Researcher: The target is an integrase SAM-like N-terminal domain-containing protein from Acidobacteriota.

Target sequence: MRSLQAWVSRRVGGWSLVRARGTMVRYRYREDVLTWLTRHGVCPRPSTPPALAHEFVNDLYRYELRRLREQLVSGTIPRIGYADRVVALRRKYPLVSLRPSEWAEPVS

Starting minibinder: SLLRELREAVRAGDSERAAEVLIEIRREAGKPSREAEQAIKAALYFYRRWEGRPGWADLVAGLAFKKALDGRFLSRRAKRFLRREYRRFKRSLQ

Modeller: All structures and binding outcomes here are computed predictions, not measurements.

Researcher: How do the binder replacements Arg53Gln and Lys66Arg change predicted binding?

Modeller: They erode it sharply, so the starting design remains the incumbent. Its Arg53 forms a salt bridge with target Glu55, and Lys66 rests against target Arg39, His40 and Gly41. The candidate has no reliable pose; losing that charge pair is one possible cause.

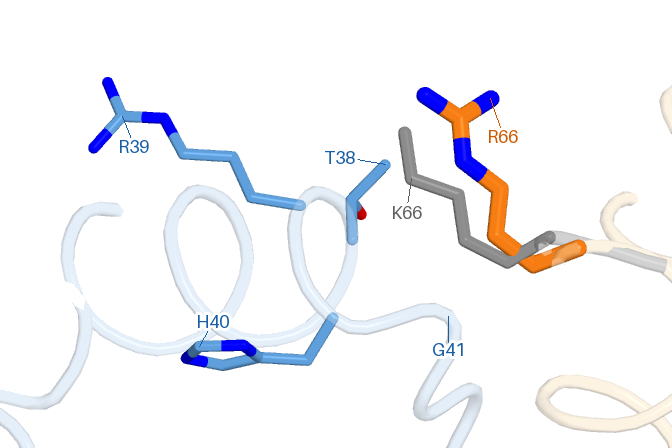
Lys66Arg overlaid on the earlier pose by target Arg39, His40 and Gly41, with the old side chain gray, the new orange and the target blue. The close-ups each come from a single predicted structure, whose polar contacts are dashed; only those that persist from model to model count as bonds in the text.

Researcher: Do Tyr47Ala and Leu59Gln reduce predicted affinity?

Modeller: Yes, greatly. Position 47 has no stable contact either way. Leu59 packs against target Leu52 and Phe56; glutamine keeps Phe56 and hydrogen-bonds to the target's Cys43 backbone. The binder shifts, and its Val60 and Leu63 leave Phe56, suggesting this greasy patch tolerates polarity poorly.

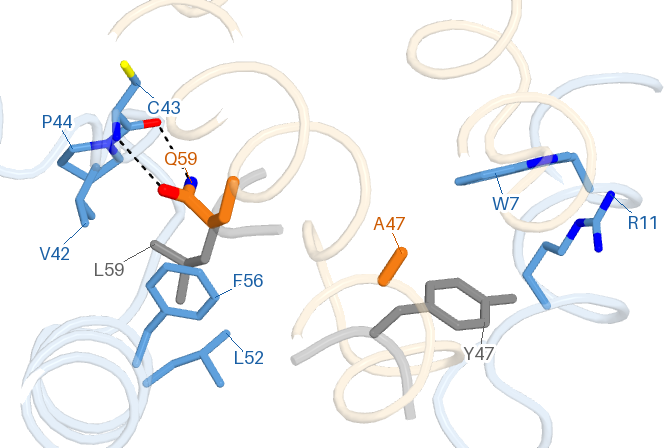
Leu59Gln and Tyr47Ala, with target Cys43, Leu52 and Phe56.

Researcher: Tell me what Asp58Tyr does to modelled affinity.

Modeller: It lowers it steeply. Asp58 forms a salt bridge with target Arg45, and with tyrosine no dependable pose emerges. The negative charge probably anchors this spot.

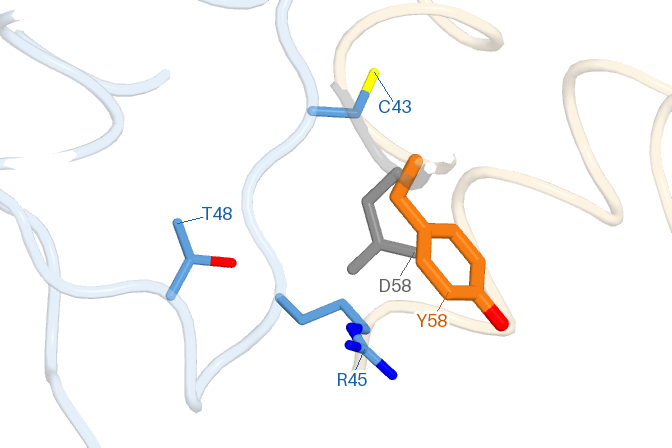
Asp58Tyr near target Cys43, Arg45 and Thr48.

Researcher: Are Trp50Tyr and Arg72Lys expected to make a weaker binder?

Modeller: No, a stronger one, which becomes the incumbent. Tyr50 keeps tryptophan's packing against target Leu52, Glu55 and Phe56 and its hydrogen bond to Asp59, adding one to the Glu55 backbone. Position 72 makes no lasting contact. The pose also moves, pairing binder Lys67 with target Glu64, so the credit is hard to assign.

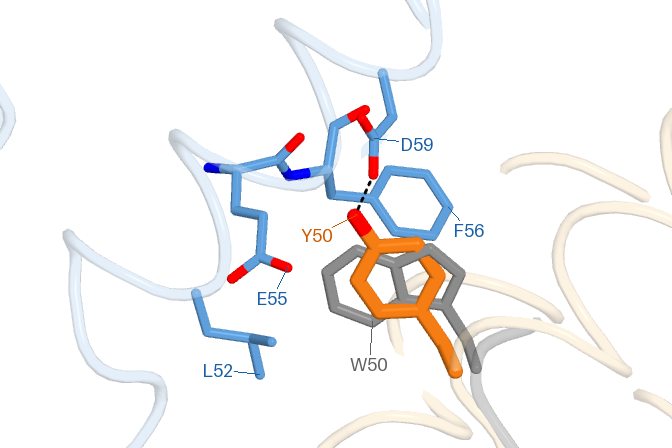
Trp50Tyr among target Leu52, Glu55, Phe56 and Asp59.

Researcher: Relative to the incumbent, would Ser15Gln and Lys41Trp be expected to raise or lower binding?

Modeller: Lower it, by a lot. Ser15 grazes target Arg45, whereas Gln15 lies against target Trp15. Position 41 only brushes target Tyr63 either way. The binder shifts and loses its Lys67 salt bridge, which may contribute.

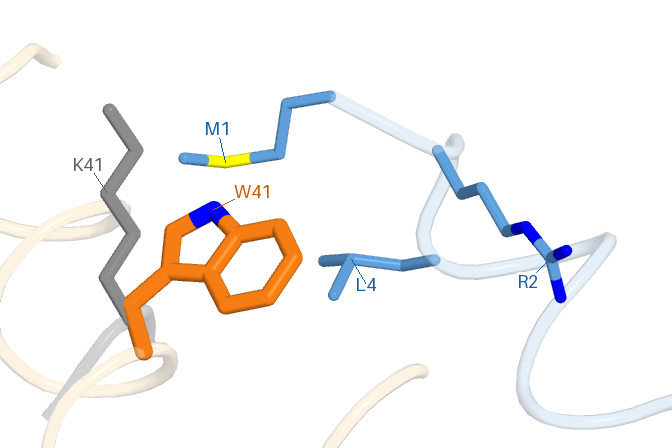
Lys41Trp near target Met1, Arg2 and Leu4, with the old binder overlaid on the new pose.

Researcher: Is predicted binding worse or better with Tyr86Lys?

Modeller: Much worse. Tyr86, in the binder's last helix, packs against target Cys43. Lysine loses that contact and the pose moves. An aromatic face presumably covers cysteine better than a flexible, charged chain.

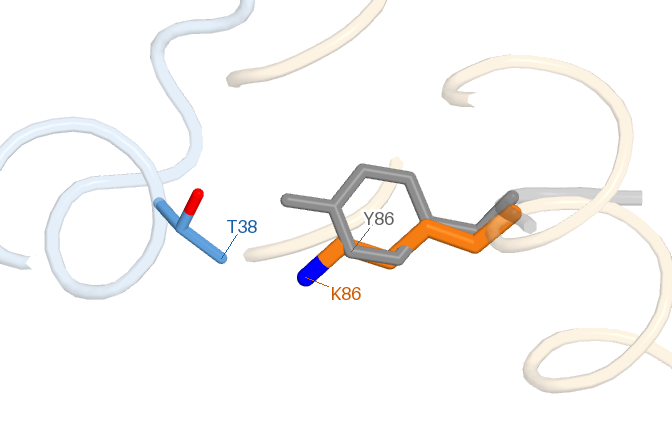
Tyr86Lys near target Thr38, with the old binder overlaid on the new pose.

Researcher: How does Ala42Asp change computed binding?

Modeller: It boosts it, giving a new incumbent. Ala42 touches target Tyr63 and hydrogen-bonds to it through the backbone. Aspartate also packs and bonds there, and adds a salt bridge to target Arg67, although binder Lys67 loses its own. An acid seems well suited beside that hydroxyl and positive charge.

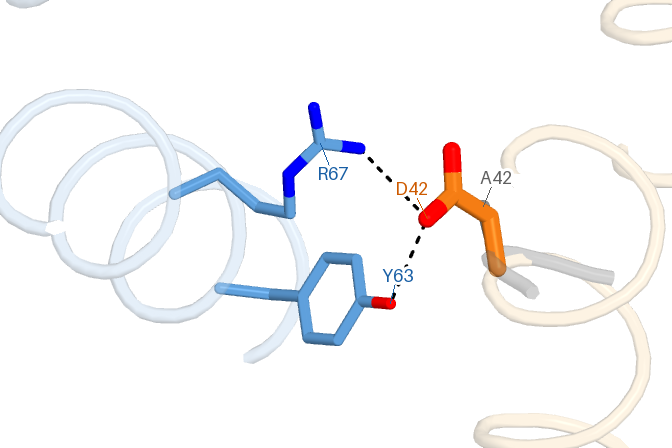
Ala42Asp beside target Tyr63 and Arg67.

Researcher: Do Arg26Leu and Ala78Val reduce predicted affinity?

Modeller: No, it seems to increase, and this candidate becomes the incumbent. Neither position holds a target contact, before or after. Binder Tyr50 gains a hydrogen bond to the target's Phe56 backbone, but the contacts offer no direct explanation.

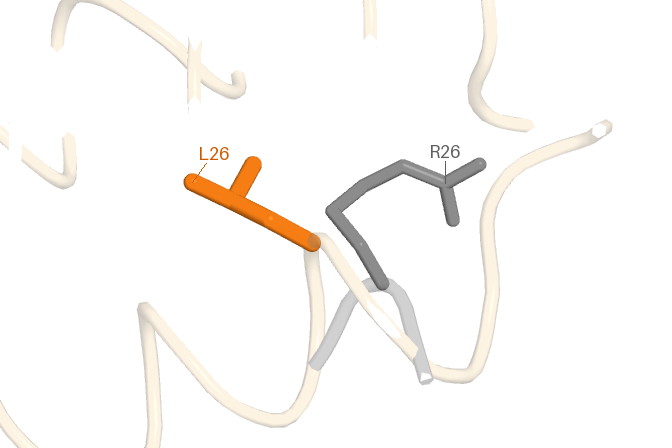
Arg26Leu, with the old binder overlaid on the new pose and no target residue close enough to draw.

Researcher: What does Glu51Gln do to modelled affinity?

Modeller: It leaves it about unchanged, so the incumbent stays. Neither side chain at this loop position engages the target consistently.

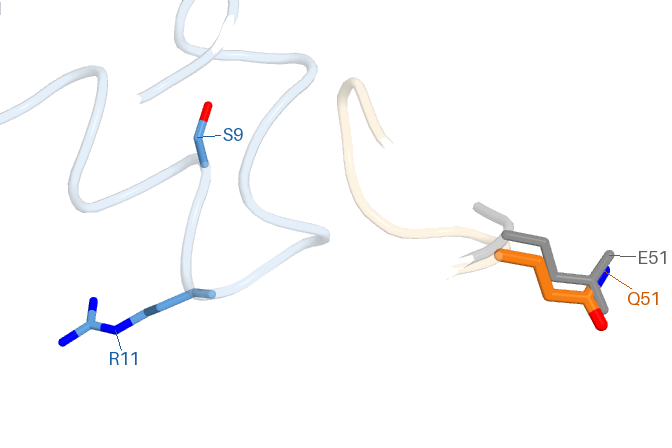
Glu51Gln with target Ser9 and Arg11.

Researcher: Are Glu16Gln and Arg27Met expected to weaken binding?

Modeller: No, it is about unchanged. Both second-helix positions start without firm contacts. In a shifted pose, Gln16 bonds to the target's Ser16 backbone and touches Arg19, while Met27 meets target Val8. Extra contacts need not bring a gain.

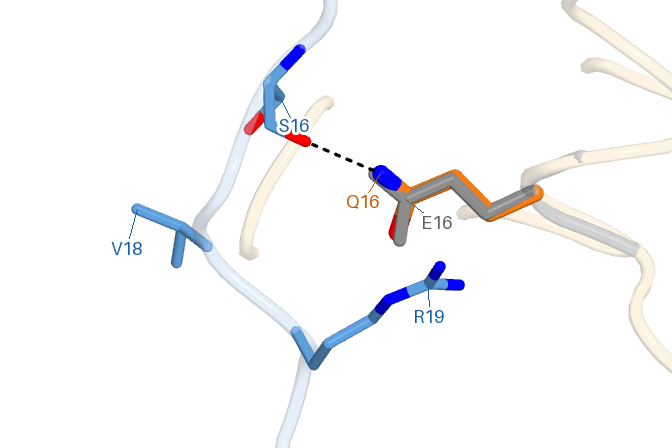
Glu16Gln near target Ser16, Val18 and Arg19, with the old binder overlaid on the new pose.

Researcher: Would Phe89Trp be expected to raise or lower binding?

Modeller: Neither, most likely. Both rings pack against target Cys43. Binder Lys90 gains a hydrogen bond to target Thr38 while binder Tyr86 leaves Cys43, perhaps an even trade.

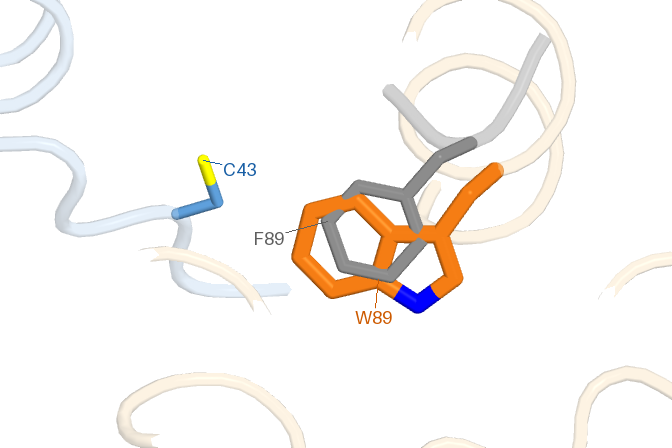
Phe89Trp beside target Cys43.

Researcher: Is predicted binding worse or better with Glu16Lys and Tyr50Trp?

Modeller: Neither; about the same. Position 16 stays unengaged. Tryptophan loses tyrosine's bonds to the target backbone but keeps the packing and the bond to target Asp59. That casts doubt on tyrosine as the source of the earlier gain.

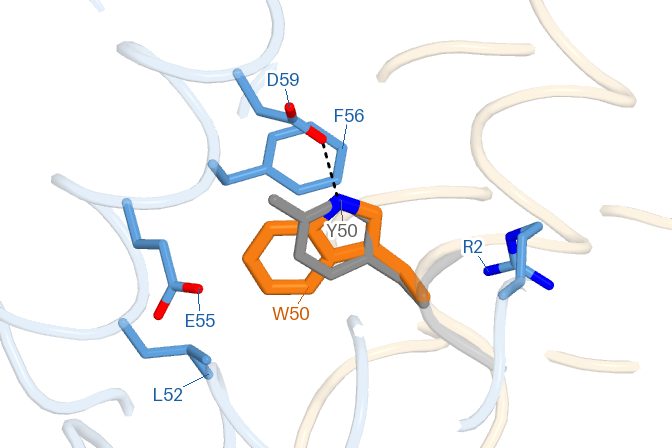
Tyr50Trp among target Leu52, Glu55, Phe56 and Asp59, with the old binder overlaid on the new pose.

Researcher: How does Pro54Arg change computed binding?

Modeller: It leaves it much as is. Either loop residue only skims target Pro49 and Leu52, so little seems to depend on it.

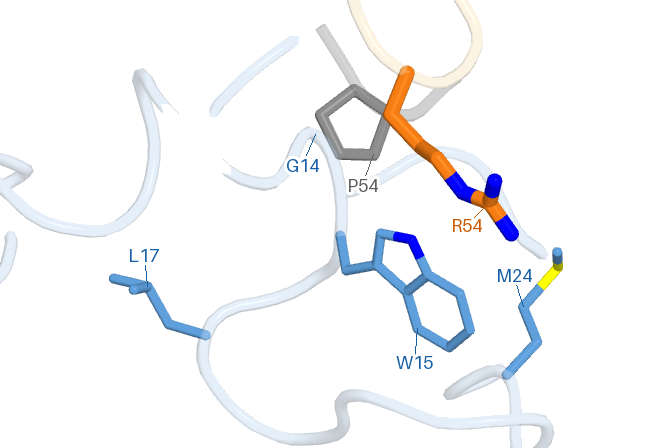
Pro54Arg with target Gly14, Trp15, Leu17 and Met24.

Researcher: Do Arg49Tyr and Leu59Lys reduce predicted affinity?

Modeller: Yes, severely. Arg49's salt bridge to target Asp59 gives way to a glancing touch. Lys59 keeps target Phe56 but trades Leu52 for Val42, and binder Tyr50 and Arg53 also leave Leu52. Either the broken charge pair or the charge in a hydrophobic patch could be responsible.

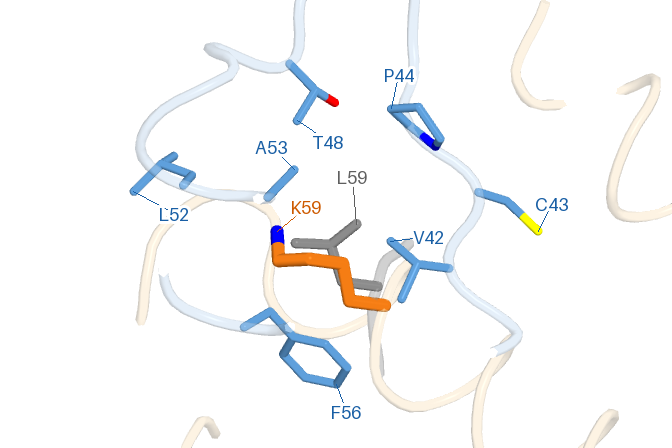
Leu59Lys near target Val42, Leu52 and Phe56.

Researcher: Tell me what Asp42Gly and Phe46Trp do to modelled affinity.

Modeller: They lower it. Glycine gives up aspartate's hydrogen bond and most of its contact with target Tyr63. Trp46 meets the same target residues as phenylalanine: Phe56, Asp59, Leu60 and Tyr63. Losing the acid is a plausible cause, though the larger ring may contribute.

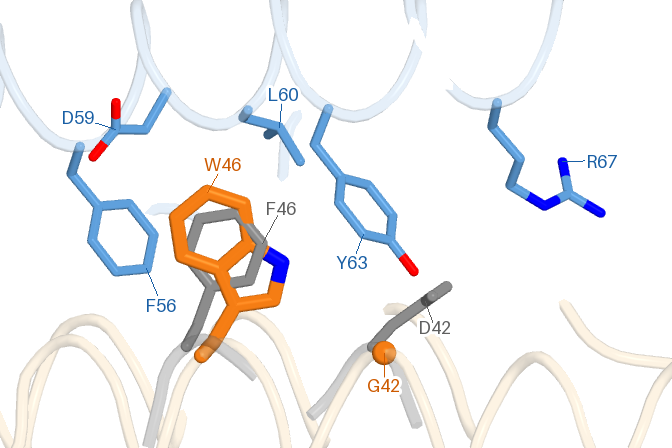
Phe46Trp and Asp42Gly with target Phe56, Asp59, Leu60, Tyr63 and Arg67.

Researcher: Are Glu16Asp and Lys90Ala expected to make a weaker binder?

Modeller: Yes, weaker. Position 16 remains unengaged. Lys90 lies against target Cys43, which alanine hardly reaches, so lost coverage may be the cost.

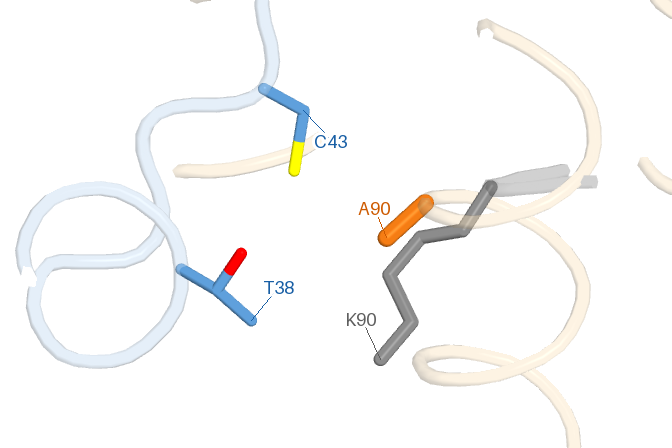
Lys90Ala near target Thr38 and Cys43.

Researcher: Would Arg27Glu and Leu63Val be expected to raise or lower binding?

Modeller: Lower it, most likely. Position 27 has no persistent contact either way. Valine keeps leucine's backbone bond to target Gly41 and its packing against Phe56 and Leu60. It may fill the space less well, but the contacts leave the cause open.

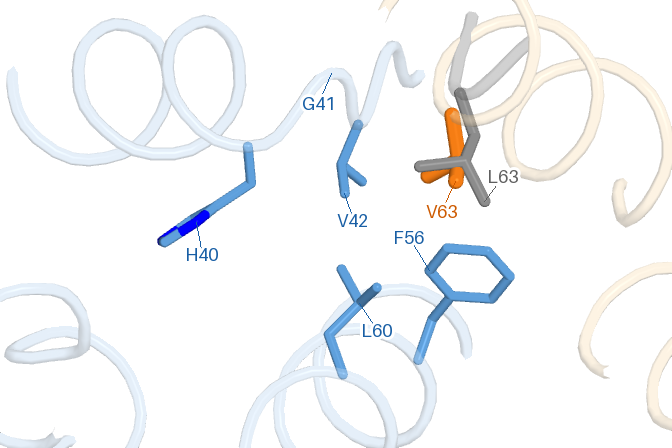
Leu63Val near target Gly41, Phe56 and Leu60.

Researcher: Is predicted binding worse or better with Glu24Leu and Tyr50Phe?

Modeller: Neither; roughly unchanged. Position 24 stays out of the interface. Phe50 loses tyrosine's hydrogen bonds yet still packs against target Leu52, Glu55 and Phe56, suggesting the ring matters more than the hydroxyl.

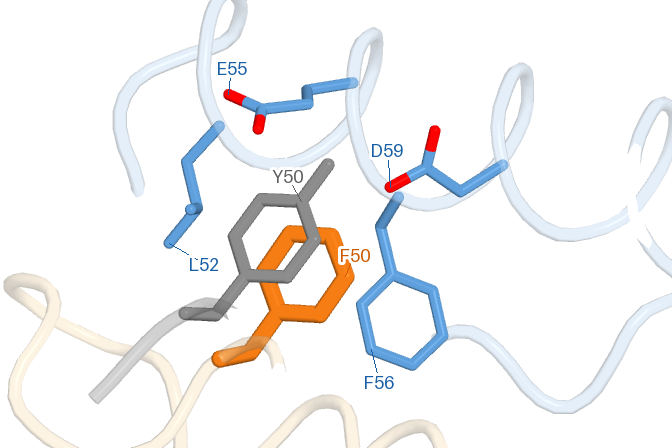
Tyr50Phe among target Leu52, Glu55, Phe56 and Asp59.

Researcher: How do Ile23Arg and Lys90Phe change computed binding?

Modeller: They erode it. Neither residue at 23 holds a contact. Phe90 keeps target Cys43 and adds Leu34 and Thr38, but binder Val60 leaves target Phe56. Packing at the edge may cost packing at the centre, or Arg23 may disturb the fold.

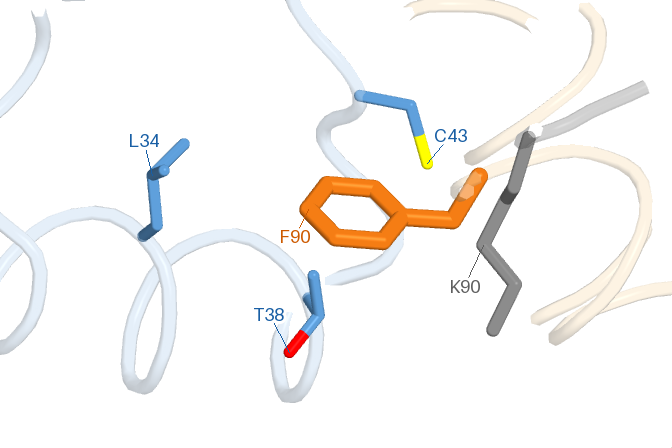
Lys90Phe near target Leu34, Thr38 and Cys43.

Researcher: Which design is best overall?

Modeller: The incumbent carrying Arg26Leu, Ala42Asp, Trp50Tyr, Arg72Lys and Ala78Val. It has a confidently modelled interface and is predicted to bind far better than the start.

Final sequence: SLLRELREAVRAGDSERAAEVLIEILREAGKPSREAEQAIKDALYFYRRYEGRPGWADLVAGLAFKKALDGKFLSRRVKRFLRREYRRFKRSLQ

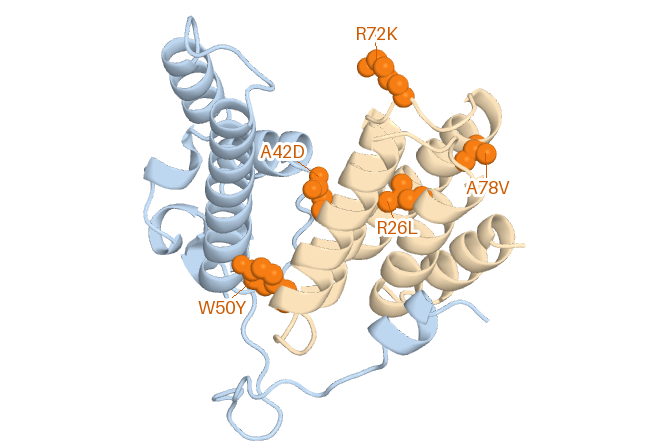
The final complex, with the target pale blue, the binder pale orange and side chains differing from the start as orange spheres.

Researcher: What does this target want from a binder?

Modeller: The predictions favor hydrophobic cover over target Leu52, Phe56 and Leu60, supplied by binder Phe46, Leu59, Val60, Leu63 and an aromatic at 50, where tyrosine, tryptophan and phenylalanine fare similarly. Target Cys43 is covered by binder Tyr86, Lys90, Leu93 and a ring at 89.

Around that core, they favor complementary charges: binder Asp58 against target Arg45, Arg49 against Asp59, and Arg53 against Glu55. Binder Asp42 suits target Tyr63, although its salt bridge to Arg67 is absent from the final model.

They disfavor tyrosine at 58 and lysine at 86, each tested alone. Paired replacements also warn, less conclusively, against polar residues at 59, smaller ones at 63, and alanine or phenylalanine at 90. Extra peripheral contacts bring no dependable predicted benefit.